Editing a nanobody against a bacterial YgiT-type zinc finger protein

The target, a YgiT-type zinc finger domain-containing protein, had this sequence: MKHCSIHGCPGEYFKQVINHLVTMSGKPVIIENVPAEVCQVCGDTLLDIETAEAIEGLLANPGQPVHTVPAYAMPEKAMAA

The starting nanobody had this sequence: QVQLQQSGGGLVQAGGSLRLSCAASGRTSRVYEMGWFRQAPGKEREFVGGILGYSGRTTYADSVRGRFTISRDDAKATVYLQMNSLKPEDTAVYYCATDADRVRLSGFGDFDIWGQGTQVTVSS

Computed backbone of the complex, before any changes:
């Protein structure tokens, strides 16, 4: 996969490892070390099917987190909604 | 090898509803995205909406937002496009599409696997 497949994007995909943020049971979870291809222009991100299946399996049975990170909320907007 | 079979469509009066189906065969994973596109005569193909395989999040073009709904039945490997409040300008050939070997985390682009197309005609 070389050319970006987003309509009108002139970019190309480059392999890199990303941190992927997902929502699990209403809470944010970060999955680290995800191999991906990312367009250098628009940021479109593709995973191999095997990687996507591994993430699905992890989310179904996550086990113990490898570490935790701090989370912060925007003031006022969440309370005003 | 992934193949897409479309069904549904036909002729309907303005204000009516139709549901299009796009069934996938040959896919071994339930993690897949699907895009819906349409092409009216003499016009370029345009994005209608899609569902991301990983998150299940749906996105719609402004022209159909609030009228069209995309849903997925994983047991049947089928994605649906529910079209309500149809207008004559919705008349087009509708296509579903997916990627054979990749899953996109955000956005919808040119896909490599396409359904055969389904005609939707909305009369006034």
């Amino acid at each position: 996969m070389k050319h970006c497949s987003i309509h009108g994007c002139p970019g190309e995909y480059f392999k890199q490892v990303i941190n992927h943020l997902v929502t699990m049971s209403g809470k944010p979870v970060i999955i680290e070390n995800v191999p991906a291809e990312v367009c250098q222009v628009c940021g479109d991100t593709l995973l191999d099917i095997e990687t996507a299946e591994a993430i699905e399996g992890l989310l179904a049975n996550p086990g113990q987190p490898v570490h935790t990170v701090p989370a912060y909320a925007m003031p006022e907007k969440a309370m005003a909604a | 090898q992934v193949q897409l079979q479309q069904s549904g469509g036909g002729l309907v009066q303005a204000g009516g509803s139709l549901r299009l189906s796009c069934a996938a065969s040959g896919r071994t994973s339930r993690v897949y995205e699907m895009g819906w596109f349409r092409q009216a005569p003499g016009k370029e193909r345009e994005f209608v909406g899609g569902i991301l395989g990983y998150s299940g999040r749906t996105t719609y073009a402004d022209s159909v937002r609030g009228r069209f709904t995309i849903s997925r039945d994983d047991a049947k490997a089928t994605v649906y496009l529910q079209m309500n409040s149809l207008k004559p300008e919705d008349t087009a050939v509708y296509y579903c599409a997916t990627d054979a070997d990749r899953v996109r985390l955000s956005g919808f682009g040119d896909f490599d696997i396409w359904g055969q197309g389904t005609q939707v005609t909305v009369s006034s």

The site combined target strands carrying His20, Val22, Asp44 and Thr45, a loop carrying Ser5 and Ile6, and a helix from Ile49 to Leu59. The nanobody's CDR3 loop paired backbone to backbone with target Thr45, Leu47 and Ile49, while CDR1 and CDR2 met the helix. Numbering is sequential along each chain, not by an antibody scheme. All structures and binding outcomes here are predictions, with no measured affinities behind them. Each step edited the binder and was compared with the best design so far.

The first step paired Tyr54Ala in CDR2 with Leu105Asp in CDR3, and the predicted verdict was detrimental. Tyr54 had rested against target Ile55, and Leu105 against target His20, Thr45 and Leu47. The variant could not be placed reliably. Removing a ring or burying a charge could each have been responsible, and both edits were dropped.

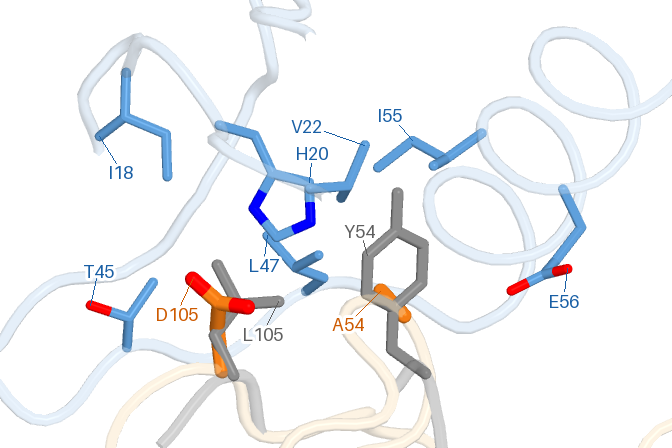
Leu105Asp and Tyr54Ala near target His20, Leu47 and Ile55, with old side chains gray, new ones orange and target residues blue. Only one of the repeated predictions is pictured each time, with dashes for its possible hydrogen bonds; the text counts only contacts that most of the models share.

The variant with Thr28Ser in CDR1 and Phe108Val in CDR3 behaved, in prediction, much like the starting design. Position 28 lost a faint contact with target Glu53, and either residue at 108 only grazed target Ile6. Both positions seemed peripheral, and neither edit was kept.

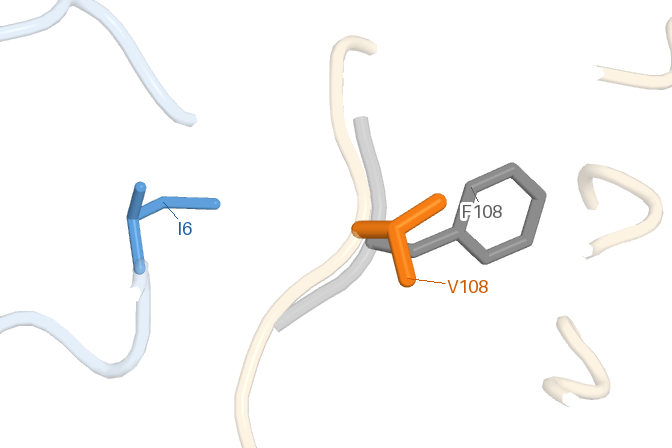
Phe108Val beside target Ile6.

For predicted binding, Gly109Glu in CDR3 was detrimental and was discarded. Glycine had brushed target Ser5 and Ile6, but the variant had no dependable binding geometry. Placing a carboxylate beside the binder's Asp110 may have been unfavorable.

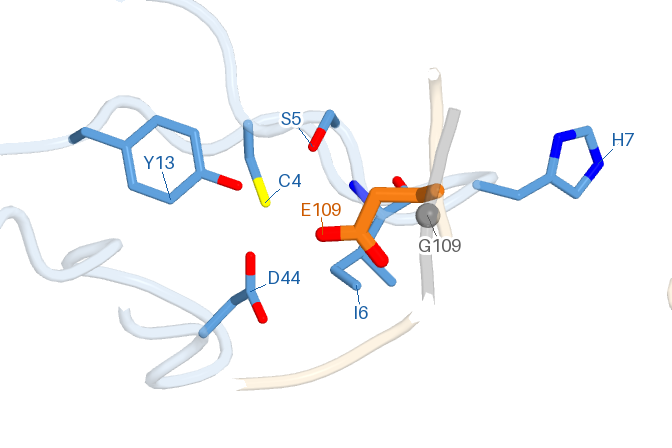
Gly109Glu laid onto the earlier design's pose, near target Ser5, Ile6 and Asp44.

Ala100Val in CDR3 came next, and the computed verdict was inconsequential. Both side chains hardly reached target Ile49, and binder Arg102 lost its salt bridge to target Glu37 at no evident cost. Alanine stayed.

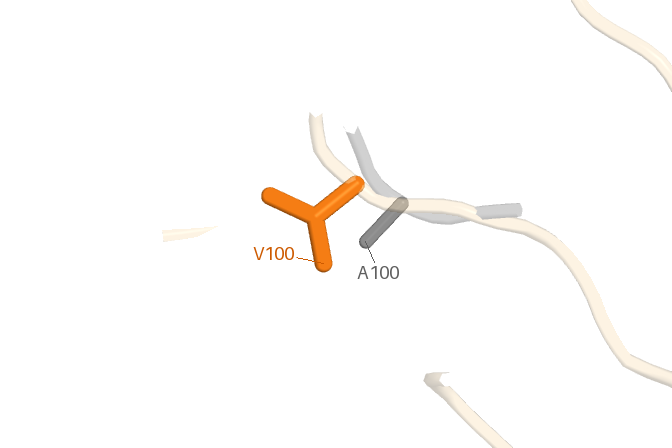
Ala100Val, with no target residue close enough to be drawn.

The Asp110Gly variant was modelled as an improved binder and became the best design so far. This CDR3 position gave up a backbone hydrogen bond to target Ser5, leaving light contact with Ser5 and Ile6, while binder Tyr54 gained a hydrogen bond to target His20. Shedding a charge or loosening the loop may have helped.

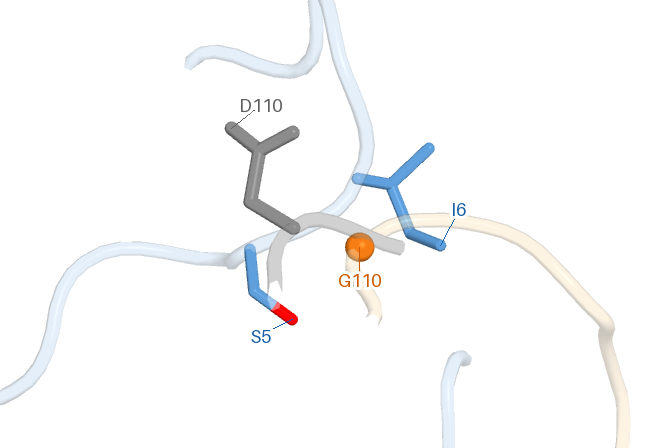
Asp110Gly beside target Ser5 and Ile6.

For predicted binding, Ser55Ile in CDR2 together with Leu105Ile was beneficial, and both were carried forward. Serine had lacked a lasting contact, whereas binder Ile55 lay against target Val22, a natural hydrophobic pairing. Ile105 retained leucine's contacts, and binder Tyr32 gained contacts with target Glu53 and Glu56. Neither edit could be credited alone.

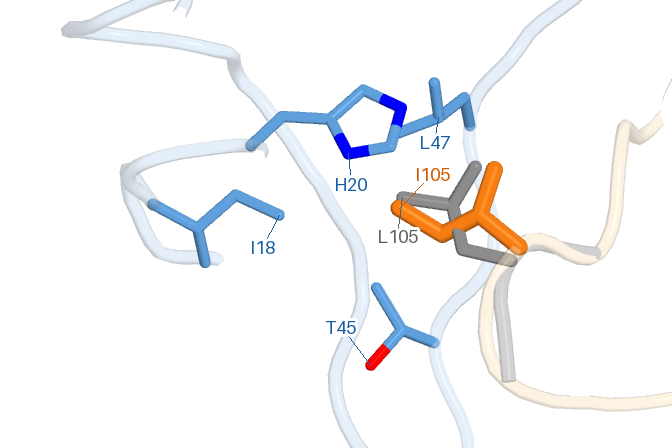
Leu105Ile among target Ile18, His20, Thr45 and Leu47.

Ser106Glu in CDR3 drew a detrimental prediction and was rejected. Serine had hydrogen-bonded to target Asp44 and the backbone of Thr45, while glutamate kept only a trace of contact with Asp44. A longer, negative side chain presumably fitted poorly beside that acid.

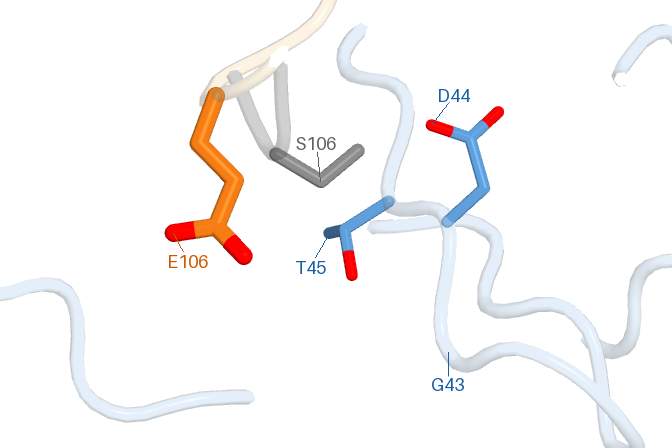
Ser106Glu near target Gly43, Asp44 and Thr45.

The Tyr32Ser variant, in CDR1, was modelled as a compromised binder. Tyrosine had covered target Ile49, Ala52, Glu53 and Glu56 and hydrogen-bonded to Glu56. Serine merely skimmed Ile49, apparently too short to span the helix face, so tyrosine stayed.

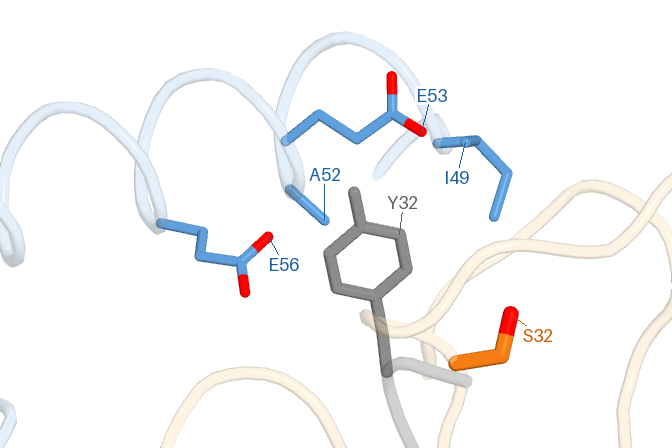
Tyr32Ser facing target Ile49, Ala52, Glu53 and Glu56.

For predicted binding, Tyr32Thr with Val103Ile in CDR3 was strongly detrimental, and both were dropped. Threonine held no stable contact with the helix. Ile103 kept the backbone hydrogen bond to target Leu47 and added contact with Ile49. Losing tyrosine probably hurt again, though the isoleucine's share was unknown.

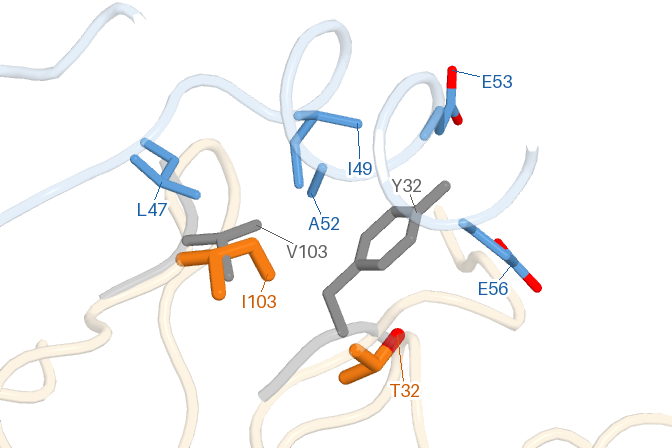
Val103Ile and Tyr32Thr near target Leu47, Ile49 and Glu56.

Gly109Glu was then tried on the current design, and the computed verdict was beneficial, so it was kept. Glutamate settled against target Ile6, which glycine had scarcely reached. The same edit had hurt when its neighbor was Asp110. Removing that adjacent charge may explain the reversal, although positions 55 and 105 had also changed.

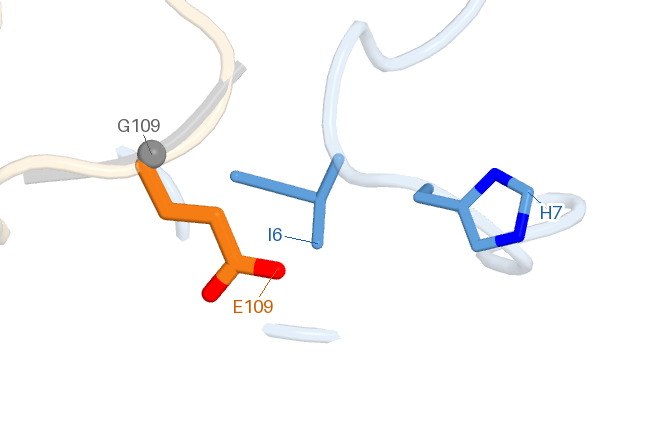
Gly109Glu beside target Ile6 and His7.

The variant with the reversions Ile105Leu and Gly110Asp behaved as a weaker predicted binder and was set aside. Leucine matched isoleucine's contacts and Asp110 hydrogen-bonded to target Ser5, but binder Arg102, Val103 and Ser106 each lost some packing. This fitted a penalty for adjacent acids at 109 and 110 without isolating it.

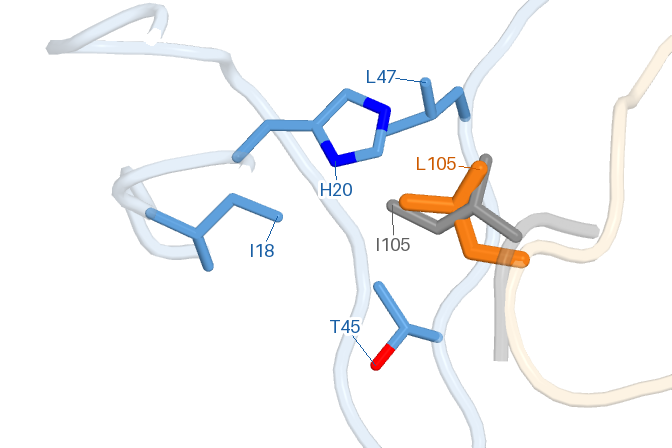
Ile105Leu among target Ile18, His20, Thr45 and Leu47.

For predicted binding, Tyr32Lys was detrimental and was not kept. Lysine formed a salt bridge with target Glu56 and touched Ile49, but lost tyrosine's packing on Ala52 and Glu53. Binder Arg30 also lost its own bridge to Glu56, so the edit seemed to trade one ion pair for another while covering less helix.

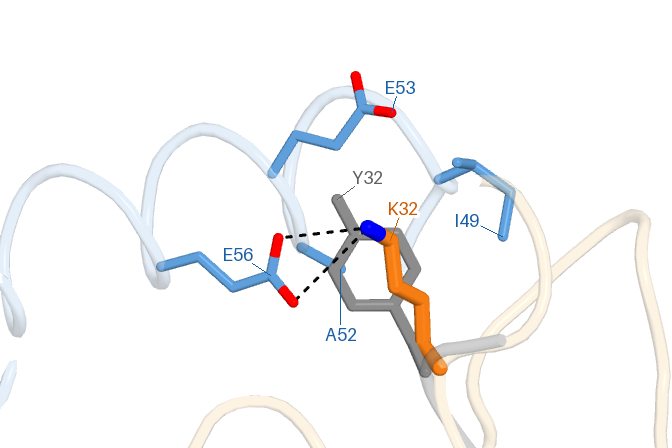
Tyr32Lys facing target Ile49, Ala52, Glu53 and Glu56.

Arg30His in CDR1 with Arg104Gln in CDR3 received a strongly detrimental prediction, and both arginines stayed. Their salt bridges, to target Glu56 and Asp44 respectively, became hydrogen bonds, and position 104 lost its bond to target Ser5. Positive charge probably mattered on this acidic surface, but the two losses were not separated.

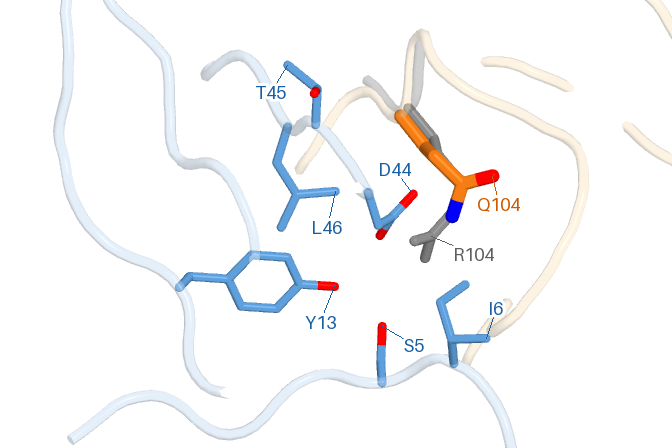
Arg104Gln near target Ser5, Asp44 and Leu46.

The variant combining Tyr32Lys with Gly53Leu in CDR2 was modelled as an improved binder, and both edits were adopted. Lys32 now lay across target Ile49, Ala52, Glu53 and Glu56 and bridged to Glu56, while binder Arg30 switched to target Glu50. Leu53 rescued the lysine variant, yet made only glancing contact with Glu56, where glycine had made no steady contact. It may have acted by positioning the loops, since binder Tyr54 also gained packing on target Leu47.

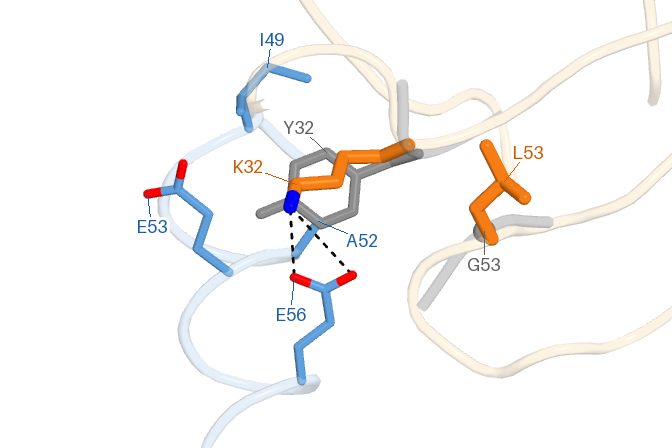
Tyr32Lys and Gly53Leu near target Ile49, Ala52, Glu53 and Glu56.

For predicted binding, Arg104Leu was strongly detrimental and was rejected. Leucine still lay against target Asp44 and Leu46, but lost the salt bridge to Asp44, the hydrogen bond to Ser5 and the contact with Ile6. As with glutamine, packing seemed no substitute for arginine's charge and reach.

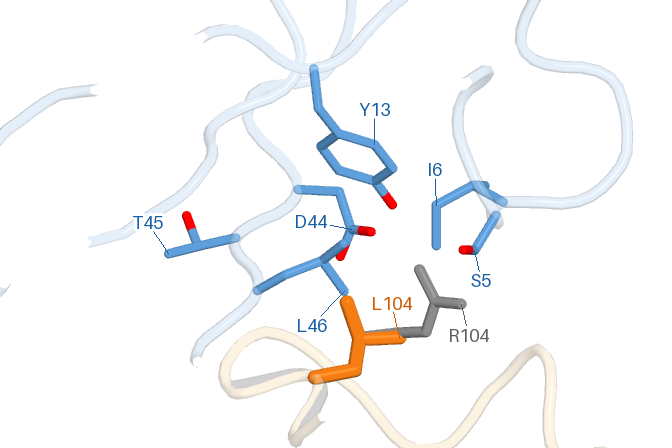
Arg104Leu near target Ser5, Ile6, Asp44 and Leu46.

Val103Ala was assessed next, with a strongly detrimental computed verdict, and valine stayed. The backbone hydrogen bond to target Leu47 survived, so the contacts did not explain the drop. Valine's branched side chain may have steadied the loop's extended shape.

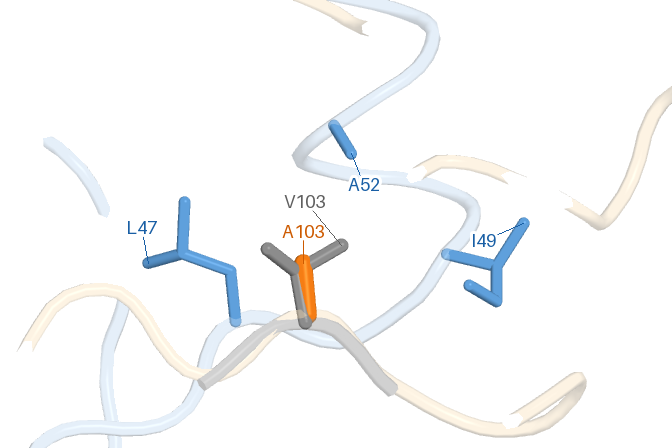
Val103Ala near target Leu47, Ile49 and Ala52.

The Arg57Ser variant, in CDR2, was predicted to bind about as well as the best design so far and was not adopted. Serine lost arginine's hydrogen bond to the backbone of target Leu21, suggesting that this bond contributed little.

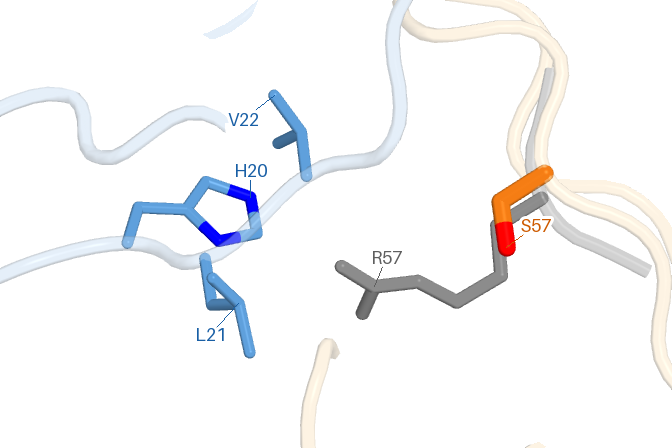
Arg57Ser near target His20, Leu21 and Val22.

The best design overall carried Tyr32Lys, Gly53Leu, Ser55Ile, Leu105Ile, Gly109Glu and Asp110Gly. It had a confidently modelled interface and was predicted to bind far better than the start. Its sequence was: QVQLQQSGGGLVQAGGSLRLSCAASGRTSRVKEMGWFRQAPGKEREFVGGILLYIGRTTYADSVRGRFTISRDDAKATVYLQMNSLKPEDTAVYYCATDADRVRISGFEGFDIWGQGTQVTVSS

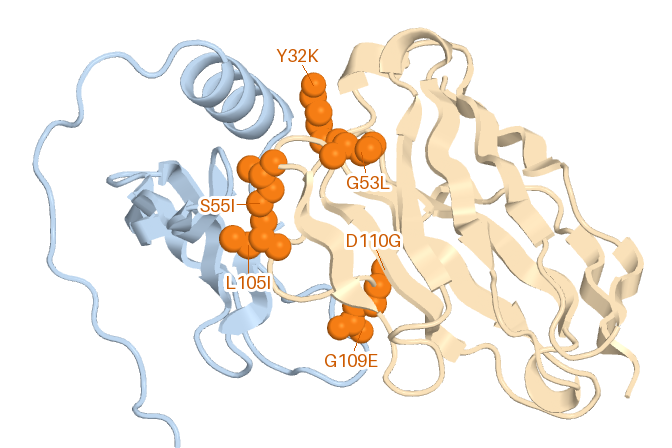
The final complex, with the target pale blue, the binder pale orange and side chains that differ from the start as orange spheres.

The predictions favored a CDR3 paired with the backbone of target Thr45 and Leu47, carrying valine at 103, arginine at 104 for target Asp44 and Ser5, a branched hydrophobic residue at 105, and a small hydrogen-bonding serine at 106. Glutamate at 109 suited target Ile6 in a design with glycine at 110. Against the acidic helix, they favored Arg30 and a long side chain at 32, either tyrosine or, with binder Leu53, lysine. In CDR2, the best design used Tyr54 against target His20 and the helix, and Ile55 against target Val22 and Leu59. The changes to avoid, on these predictions, were short side chains at 32, alanine at 103, an uncharged residue at 104, an acid at 106, and probably an acid at 105 or acids at both 109 and 110.